A site that mixes exposed hydrocarbon with acidic side chains and bare loop backbone poses a chemical problem: an antibody must cover the greasy patches without leaving buried polar groups unpaired. Here that surface belonged to conserved oligomeric Golgi complex subunit 7 from flowering plants (Mesangiospermae).

Target: SQVAEGATALFMEQLRGIHYITDRGAQQLAADIEYLNNVLSALSMPIPPFLSTFHACISTPRDQVRDLIKSDGGAQLDLPTAHLVSKIRRISLE

Starting antibody Fv: VH: QVQLQESGPGLVKPSQTLSLTCSFSGFSLSSSAQAVGWIRQPSGKGLEWLAHISYRDFKDYNPSLKSRLTISKDTSKNQVSLKITSVTAADTAVYFCARSYYLNFNPLDWGQGTLVTVSS VL: DIQMTQSTSSLSASVGDRVTITCRASQDISNQLSWYQQKPGKAVKLLIYYASNLKSGVPSRFSGSGSGTDYTLTISSLQQEDFATYFCLQYYLLPLTFGQGTKLEIK

A model of the two together, with the target as the first chain:
Amino acid sequence: SQVAEGATALFMEQLRGIHYITDRGAQQLAADIEYLNNVLSALSMPIPPFLSTFHACISTPRDQVRDLIKSDGGAQLDLPTAHLVSKIRRISLE
Amino acid sequence: QVQLQESGPGLVKPSQTLSLTCSFSGFSLSSSAQAVGWIRQPSGKGLEWLAHISYRDFKDYNPSLKSRLTISKDTSKNQVSLKITSVTAADTAVYFCARSYYLNFNPLDWGQGTLVTVSS
Amino acid sequence: DIQMTQSTSSLSASVGDRVTITCRASQDISNQLSWYQQKPGKAVKLLIYYASNLKSGVPSRFSGSGSGTDYTLTISSLQQEDFATYFCLQYYLLPLTFGQGTKLEIK
């Protein structure tokens, strides 16, 4: 539906504007993305790769994010999004 | 290193319940965006996705089999279980478990598979 | 449900040959397609994700291409260890669905 697509696009633009997020904020945002996915799934709409990657990176404990991105890197993630989230969380990938 | 291993009964009689366990290591379902799913392959046939369960206990089932399937997890033991009720010969297959990211579901790491035969 | 069709069930080729395997989706899947290699007695191995991205550690002779509904796996110079069954998977929508597989026989 067009309303759900528009709301999703606006939500993604807000996520792109985040400069910093705490670990507690990351947990809350992960829940928000999961709620959005429940709505999309009920409408038989796919979740955009930006959101699925964003979710994976913010829901992962800080000390595990580097391994998430590096060890299976190209197989599972939209890498530009993964790098964006690591920056927002202040996590070094080096 | 991620590893998954399936275990099952080998042989099950028709009308019984098939119970499978996936034991895994190298990742956790407690606090990451992981999911574990089940896929089967009947002899000489293609692969069929059955179900998956996420780190937050969200579950999805193949609609064609949903009434017969139950997936569950024991996060502290790093185990995921699948039950299939009322089995028939059509349920004879190699059963695989596989790791994925929750909202992507692309199977990334697979177990070696366990053969289950349904025969009287 | 999205149907995935691999029109060729088996294929014979020689070492050194260029081999292509095709997979067709019943609707646009937005490149959310993976290719897998299945060998007897071994774990299934992911080769390609997002239609064209090579998984780390997979030999560069493997490549993926395509978009929309039509996708291709290419092996540029077939090696003896490439004897296997290859299948595609769409992960655009649940239920996840697989192509029927293409058995590659080296001759």
């Amino acid at each position: 539906s067009q309303v759900a697509e528009g709301a999703t696009a606006l939500f993604m633009e807000q996520l792109r504007g985040i400069h910093y997020i705490t670990d507690r904020g990351a947990q809350q945002l992960a829940a928000d993305i999961e709620y959005l996915n429940n709505v999309l799934s009920a409408l038989s709409m796919p979740i955009p790769p930006f959101l699925s990657t964003f979710h994976a990176c913010i829901s992962t404990p800080r000390d595990q994010v580097r391994d998430l991105i590096k060890s299976d890197g190209g197989a599972q993630l939209d890498l530009p999004t993964a790098h964006l989230v690591s920056k927002i969380r202040r996590i070094s990938l080096e | 290193q991620v590893q998954l291993q399936e275990s099952g009964p080998g042989l099950v009689k028709p009308s019984q319940t098939l119970s499978l366990t996936c034991s895994f290591s190298g990742f956790s379902l407690s606090s990451s965006a992981q999911a574990v799913g089940w896929i089967r392959q009947p002899s000489g046939k293609g692969l069929e996705w059955l179900a998956h369960i996420s780190y937050r206990d969200f579950k999805d089932y193949n609609p064609s089999l949903k009434s017969r399937l139950t997936i569950s997890k024991d996060t502290s033991k790093n185990q995921v279980s699948l039950k299939i009720t009322s089995v028939t010969a059509a349920d004879t297959a190699v059963y695989f478990c596989a790791r994925s990211y929750y909202l992507n579901f692309n199977p990334l790491d697979w177990g070696q598979g366990t053969l289950v035969t349904v025969s009287s | 449900d999205i149907q995935m069709t691999q029109s060729t069930s088996s294929l014979s080729a020689s070492v050194g040959d260029r081999v292509t395997i095709t997979c067709r989706a019943s609707q646009d899947i937005s490149n959310q397609l993976s290719w897998y290699q299945q060998k007897p007695g071994k774990a299934v191995k992911l080769l390609i994700y997002y239609a064209s991205n090579l998984k780390s550690g997979v030999p560069s002779r493997f490549s993926g291409s395509g978009s929309g509904t039509d996708y291709t796996l290419t092996i540029s110079s077939l090696q003896q260890e490439d004897f296997a069954t290859y299948f595609c998977l769409q992960y655009y929508l649940l239920p996840l669905t697989f192509g029927q597989g293409t058995k590659l026989e080296i001759k």

All structures and outcomes here were computed, and none was measured. Binder residues are marked HC (heavy chain) or LC (light chain), unmarked residues are the target's, and numbering is sequential along each chain. Each mutant was built from and compared with the reference, the best design so far.

The first mutant was HC Y55Q + HC L103W + HC D109T. The tyrosine had hydrogen-bonded to E34 and H55, the leucine had nestled among N37, I47, S52 and H55, and the aspartate had no steady partner. Predicted affinity was reduced. No reliable pose emerged, but tryptophan may have been too bulky for the leucine's niche.

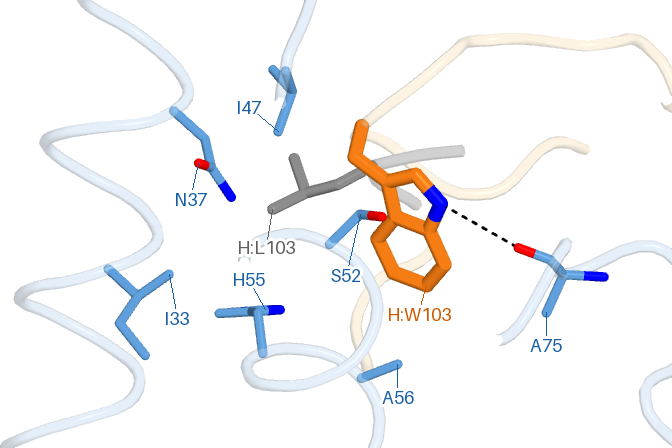
HC L103W near N37, I47, S52 and H55, with the old side chain gray, the new one orange and target residues blue. Throughout, dashed lines are the polar contacts of just the one model drawn; the text follows the consensus of the predictions, so the two can differ.

HC Q34R + HC L103P + HC N106L replaced the same CDR-H3 leucine and two residues without lasting target contacts. The modelled grip loosened sharply. The antibody could not be placed with confidence, though proline, which restricts the backbone, might have distorted the loop.

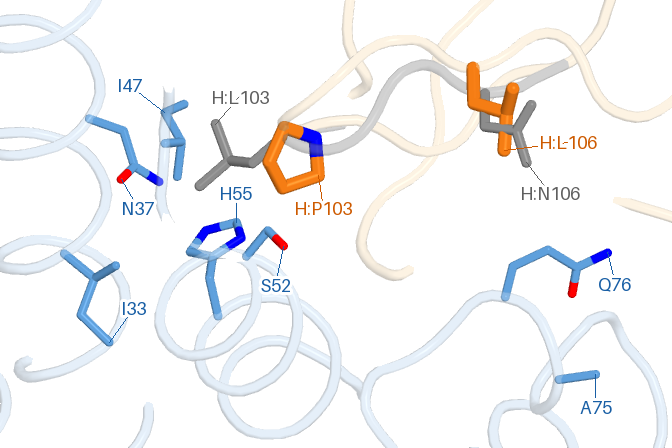
HC L103P + HC N106L, with N37, I47, H55 and Q76.

In HC S32N + HC Y55K + HC N106I, the serine had grazed S59 and T60, the tyrosine had held E34 and H55, and the asparagine had no regular contact. This mutant was predicted to be a weaker binder than the reference. HC N32 hydrogen-bonded to E34, but the lysine and isoleucine found no partners, and HC R56 stopped resting against E34. A positive charge near that acid was apparently no substitute for the tyrosine's ring and hydroxyl.

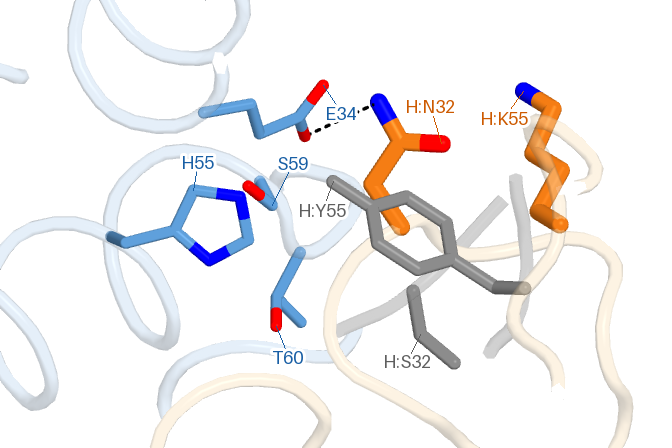
HC S32N + HC Y55K, with E34, H55, S59 and T60.

HC L108D + LC Y50F + LC L93R changed a leucine lying against Q76, a tyrosine brushing P49 and Q76, and a leucine covering M45 and P46. These edits were expected to lower affinity. The new contacts were uncertain, but both leucines had become charged residues, which are costly to strip of water.

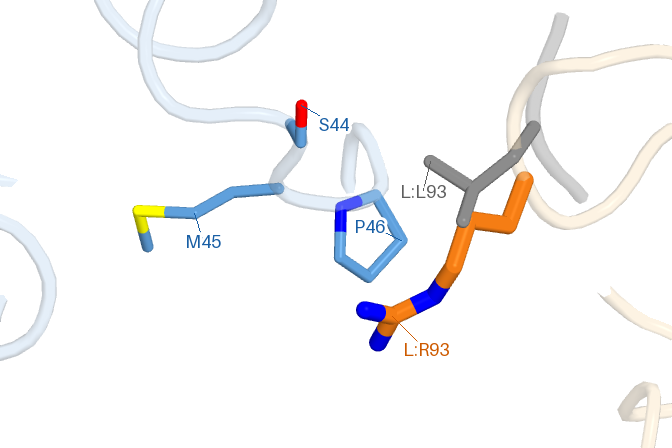
LC L93R beside S44, M45 and P46.

LC Y50F + LC Y92V + LC L93E revisited those two light-chain positions and added the CDR-L3 tyrosine that leaned on P46. Computed affinity was greatly reduced. With no dependable pose, one can only suspect that a smaller residue and an acid covered the nonpolar M45 and P46 poorly.

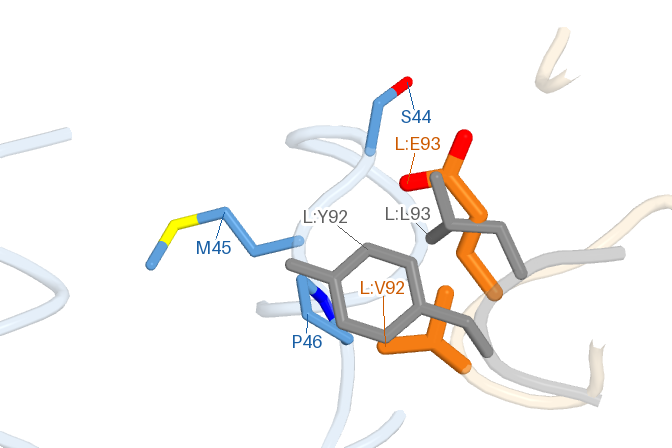
LC Y92V + LC L93E beside S44, M45 and P46.

HC S31T + HC L108V + LC Y92P altered a serine skimming S59, T60 and P61, the leucine at Q76 and the tyrosine at P46. The predicted grip tightened, and this mutant became the reference. The threonine lightly touched S59, P61 and Q64, the valine kept Q76, and the proline met both P46 and I47. Nearby, LC Q32 gained contact with P49 and a hydrogen bond to the I47 backbone, while LC L93 reached S44. Proline may have settled the light chain against this target loop, although it was not tested alone.

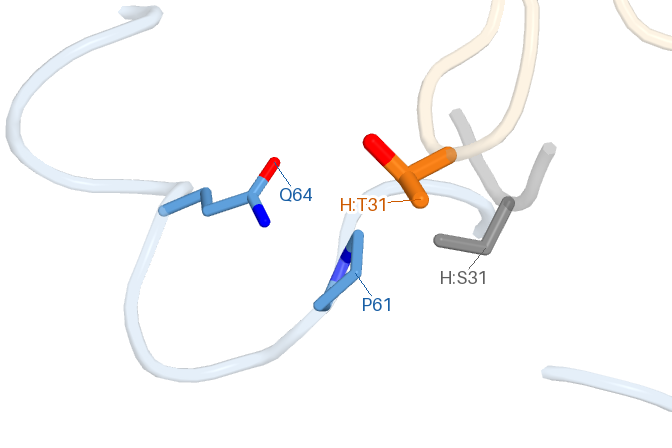
HC S31T, with P61 and Q64.

HC V108I added one carbon to the valine facing Q76. Carrying it, the binder was predicted to be about as strong as the reference, and the edit was not kept. Isoleucine also lay against Q76, suggesting that either branched side chain would serve.

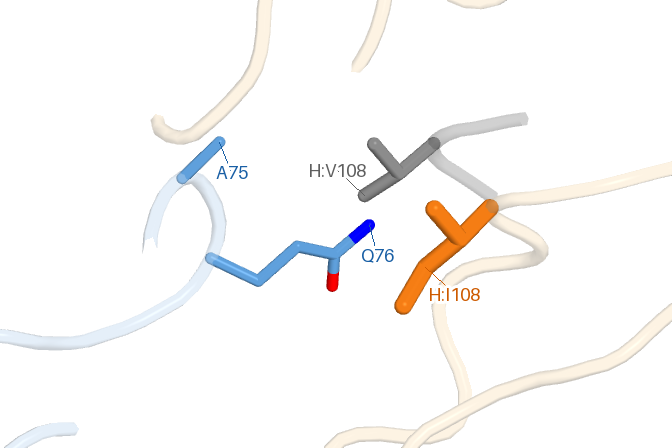
HC V108I beside A75 and Q76.

HC F58T + HC L103V + LC L93Y exchanged a phenylalanine at the edge of E34, the leucine among N37, I47, S52 and H55, and the leucine spanning S44 to P46. The set was expected to lower affinity substantially. No pose was trustworthy, but valine may have been too short for one leucine's place, or tyrosine too large for the other's.

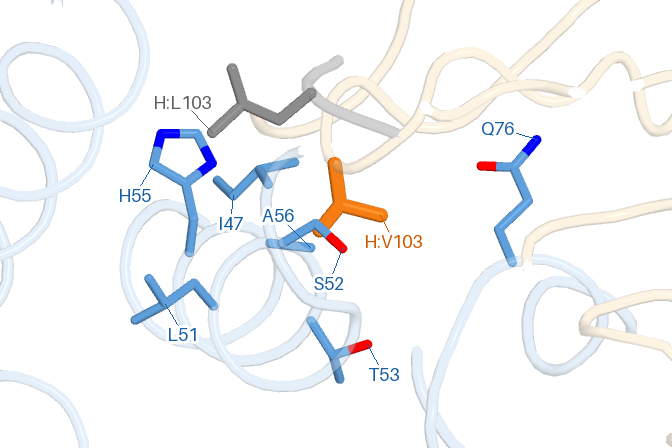
HC L103V laid onto the reference pose, with I47, S52 and H55.

HC N104L removed a CDR-H3 amide that hydrogen-bonded to the Q76 backbone. Modelled affinity was reduced. The leucine touched S52 instead, and HC Y101 lost L77, although HC R56 gained a hydrogen bond to Q27. Since this edit came alone, it suggests that the asparagine helped anchor the loop through a bond that a hydrocarbon side chain cannot make.

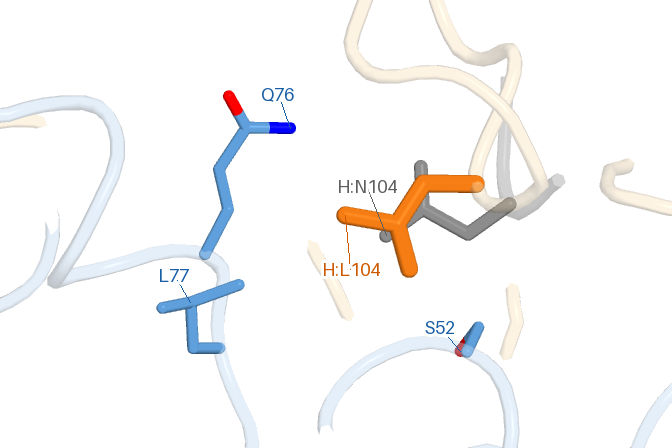
HC N104L, with S52, Q76 and L77.

HC F105H changed the next residue along, which had no steady contact with the target. The computed grip tightened, and the edit joined the reference. Histidine made no lasting contact either, so the contacts did not explain the gain.

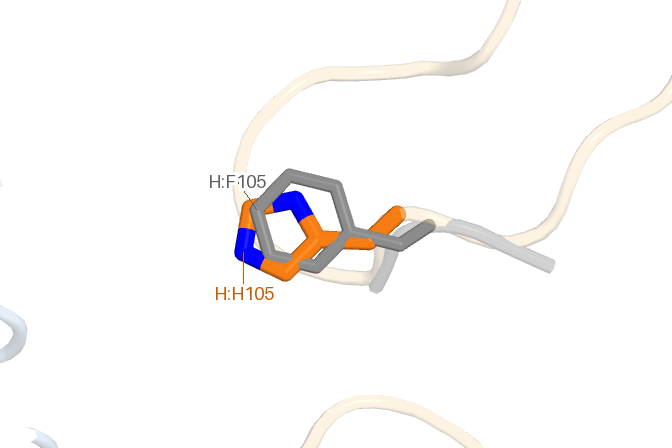
HC F105H, with no target residue near enough to draw.

HC N106Q + HC V108I + LC Y91G involved the valine at Q76 and two residues without regular target partners. The result was predicted to be a much stronger binder and became the reference. The glutamine brushed Q76, the isoleucine stayed against it, and the glycine made no steady contact. Elsewhere, LC S34 hydrogen-bonded to Q76 and HC R99 formed a salt bridge with D72. In exchange, HC D109 came near the like charge of D72, HC Y101 lost G73, and LC Y49 lost its bond to the A75 backbone. Isoleucine alone had changed little, so removing the tyrosine ring or lengthening the amide may have let this target loop sit closer.

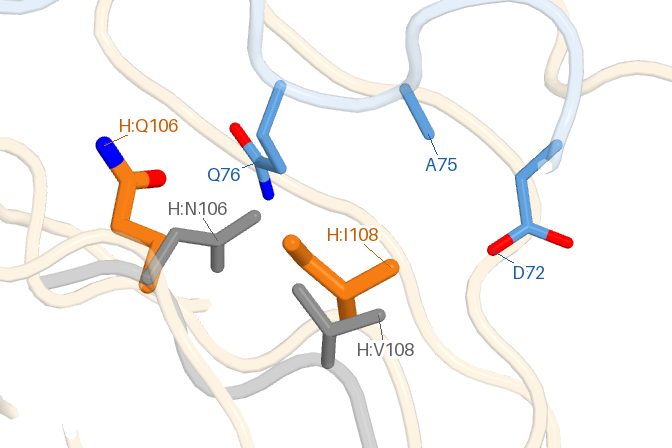
HC N106Q + HC V108I, with D72, A75 and Q76.

HC Y55K + LC Q32Y + LC Y49I replaced the tyrosine at E34 and H55, the glutamine at I47 and P49, and a framework tyrosine over A75 and Q76. These edits were expected to lower affinity markedly. Lysine again found no partner, the new tyrosine touched P46 and P49 without bonding to I47, and isoleucine kept only Q76. HC Y101 gained a hydrogen bond to D72 and LC S56 reached G73, but the D72 salt bridge and the LC S34 bond to Q76 disappeared. The lost polar pairings probably outweighed the gains.

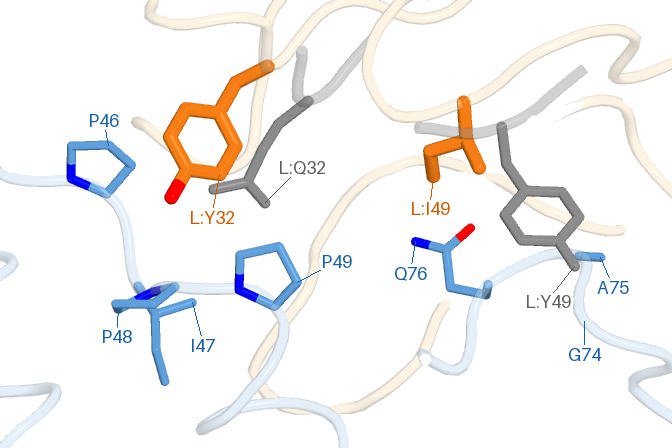
LC Q32Y + LC Y49I, with P46, I47, P49, A75 and Q76.

LC S34M + LC P92R + LC L93K changed the serine bonded to Q76 and the pair covering S44 through I47. Predicted affinity was greatly reduced. The binding geometry was unresolved, but methionine lacks serine's hydroxyl, and two positive charges likely suited the largely nonpolar loop poorly.

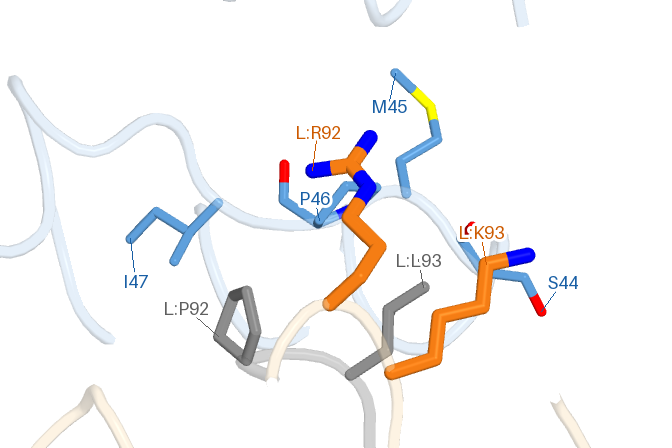
LC P92R + LC L93K laid onto the reference pose, with S44 through I47.

In HC A33V + HC D109R + LC K55R, the alanine had touched A56, the aspartate had sat near D72, and the lysine had rested against D72 and A75. The modelled grip neither tightened nor loosened appreciably, so the reference stood. Valine reached S59 as well as A56, and both arginines formed salt bridges with D72. That acid already had a partner in HC R99, so further bridges perhaps added little.

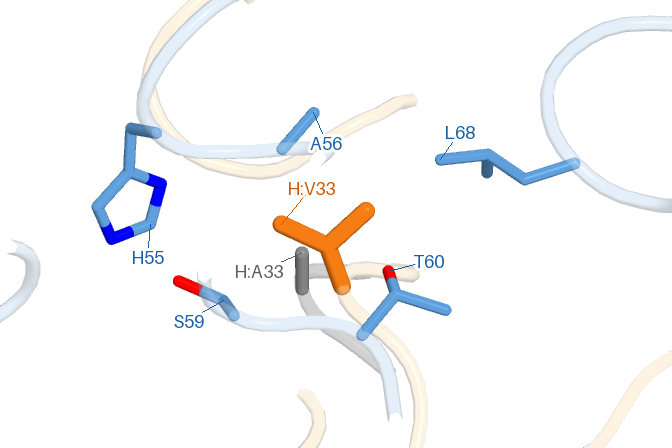
HC A33V, with H55, A56 and S59.

HC Q34L + HC L103P + LC P92Y swapped a glutamine grazing L68, the leucine against N37, I47 and H55, and the proline at P46 and I47. The mutant was predicted to be a far weaker binder than the reference. HC L34 had no steady contact, HC P103 touched only I47 and S52, and the restored tyrosine only P46. CDR-H3 picked up contacts with G73, H55 and S52 but lost L77 and the D72 salt bridge, which suggests an unfavorable shift of the loop.

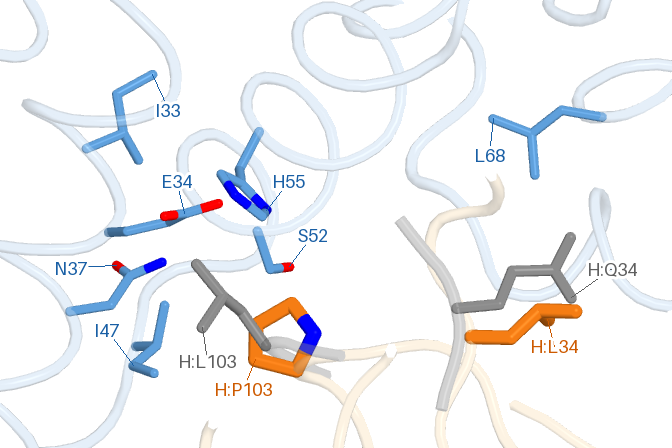
HC Q34L + HC L103P, with N37, I47, S52, H55 and L68.

HC I108F + LC Q32I + LC L93F replaced the isoleucine at Q76, the glutamine at I47 and P49, and the leucine across S44 to P46. The edits were expected to lower affinity considerably. HC F108 touched G73 and Q76, but LC I32 kept only P49 and LC F93 only P46. Hydrogen bonds formed to the G73 and Q76 backbones, while contacts with P61 and A56 and the D72 salt bridge were lost. The larger rings may have displaced the antibody, and isoleucine could not supply the bond to I47.

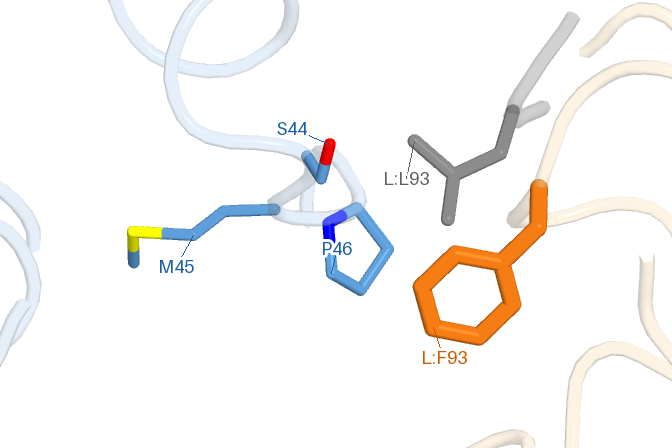
LC L93F beside S44, M45 and P46.

The best design overall carried HC S31T + HC F105H + HC N106Q + HC L108I + LC Y91G + LC Y92P. It had a confidently modelled interface and was predicted to bind far better than the start.

Final design: VH: QVQLQESGPGLVKPSQTLSLTCSFSGFSLSTSAQAVGWIRQPSGKGLEWLAHISYRDFKDYNPSLKSRLTISKDTSKNQVSLKITSVTAADTAVYFCARSYYLNHQPIDWGQGTLVTVSS VL: DIQMTQSTSSLSASVGDRVTITCRASQDISNQLSWYQQKPGKAVKLLIYYASNLKSGVPSRFSGSGSGTDYTLTISSLQQEDFATYFCLQGPLLPLTFGQGTKLEIK

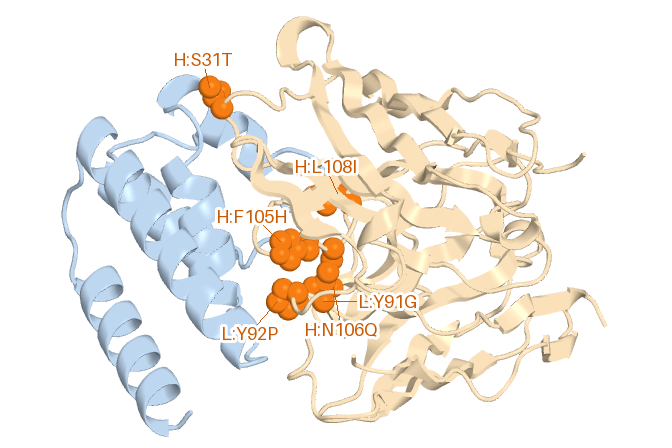
The final complex, with the target pale blue, the binder pale orange and the changed side chains as orange spheres.

The predictions favored moderately sized nonpolar side chains at the main packing sites: leucine at HC 103 against N37, I47 and H55, valine or isoleucine at HC 108 against Q76, and LC P92 and LC L93 over S44 through I47. Around these they favored specific polar partners: HC Y55 and HC R56 for E34, HC R99 for D72, LC Q32 for the I47 backbone and LC S34 for Q76. Single edits supported asparagine at HC 104 and histidine at HC 105, whereas most other preferences, including glycine at LC 91 and glutamine at HC 106, rested on combined edits. Extra salt bridges to D72 brought no evident benefit. The changes to avoid, all seen in combinations predicted to bind more weakly, were replacing HC L103, putting lysine at HC 55, removing the LC Q32 amide, and placing a charge or an aromatic ring at LC 93.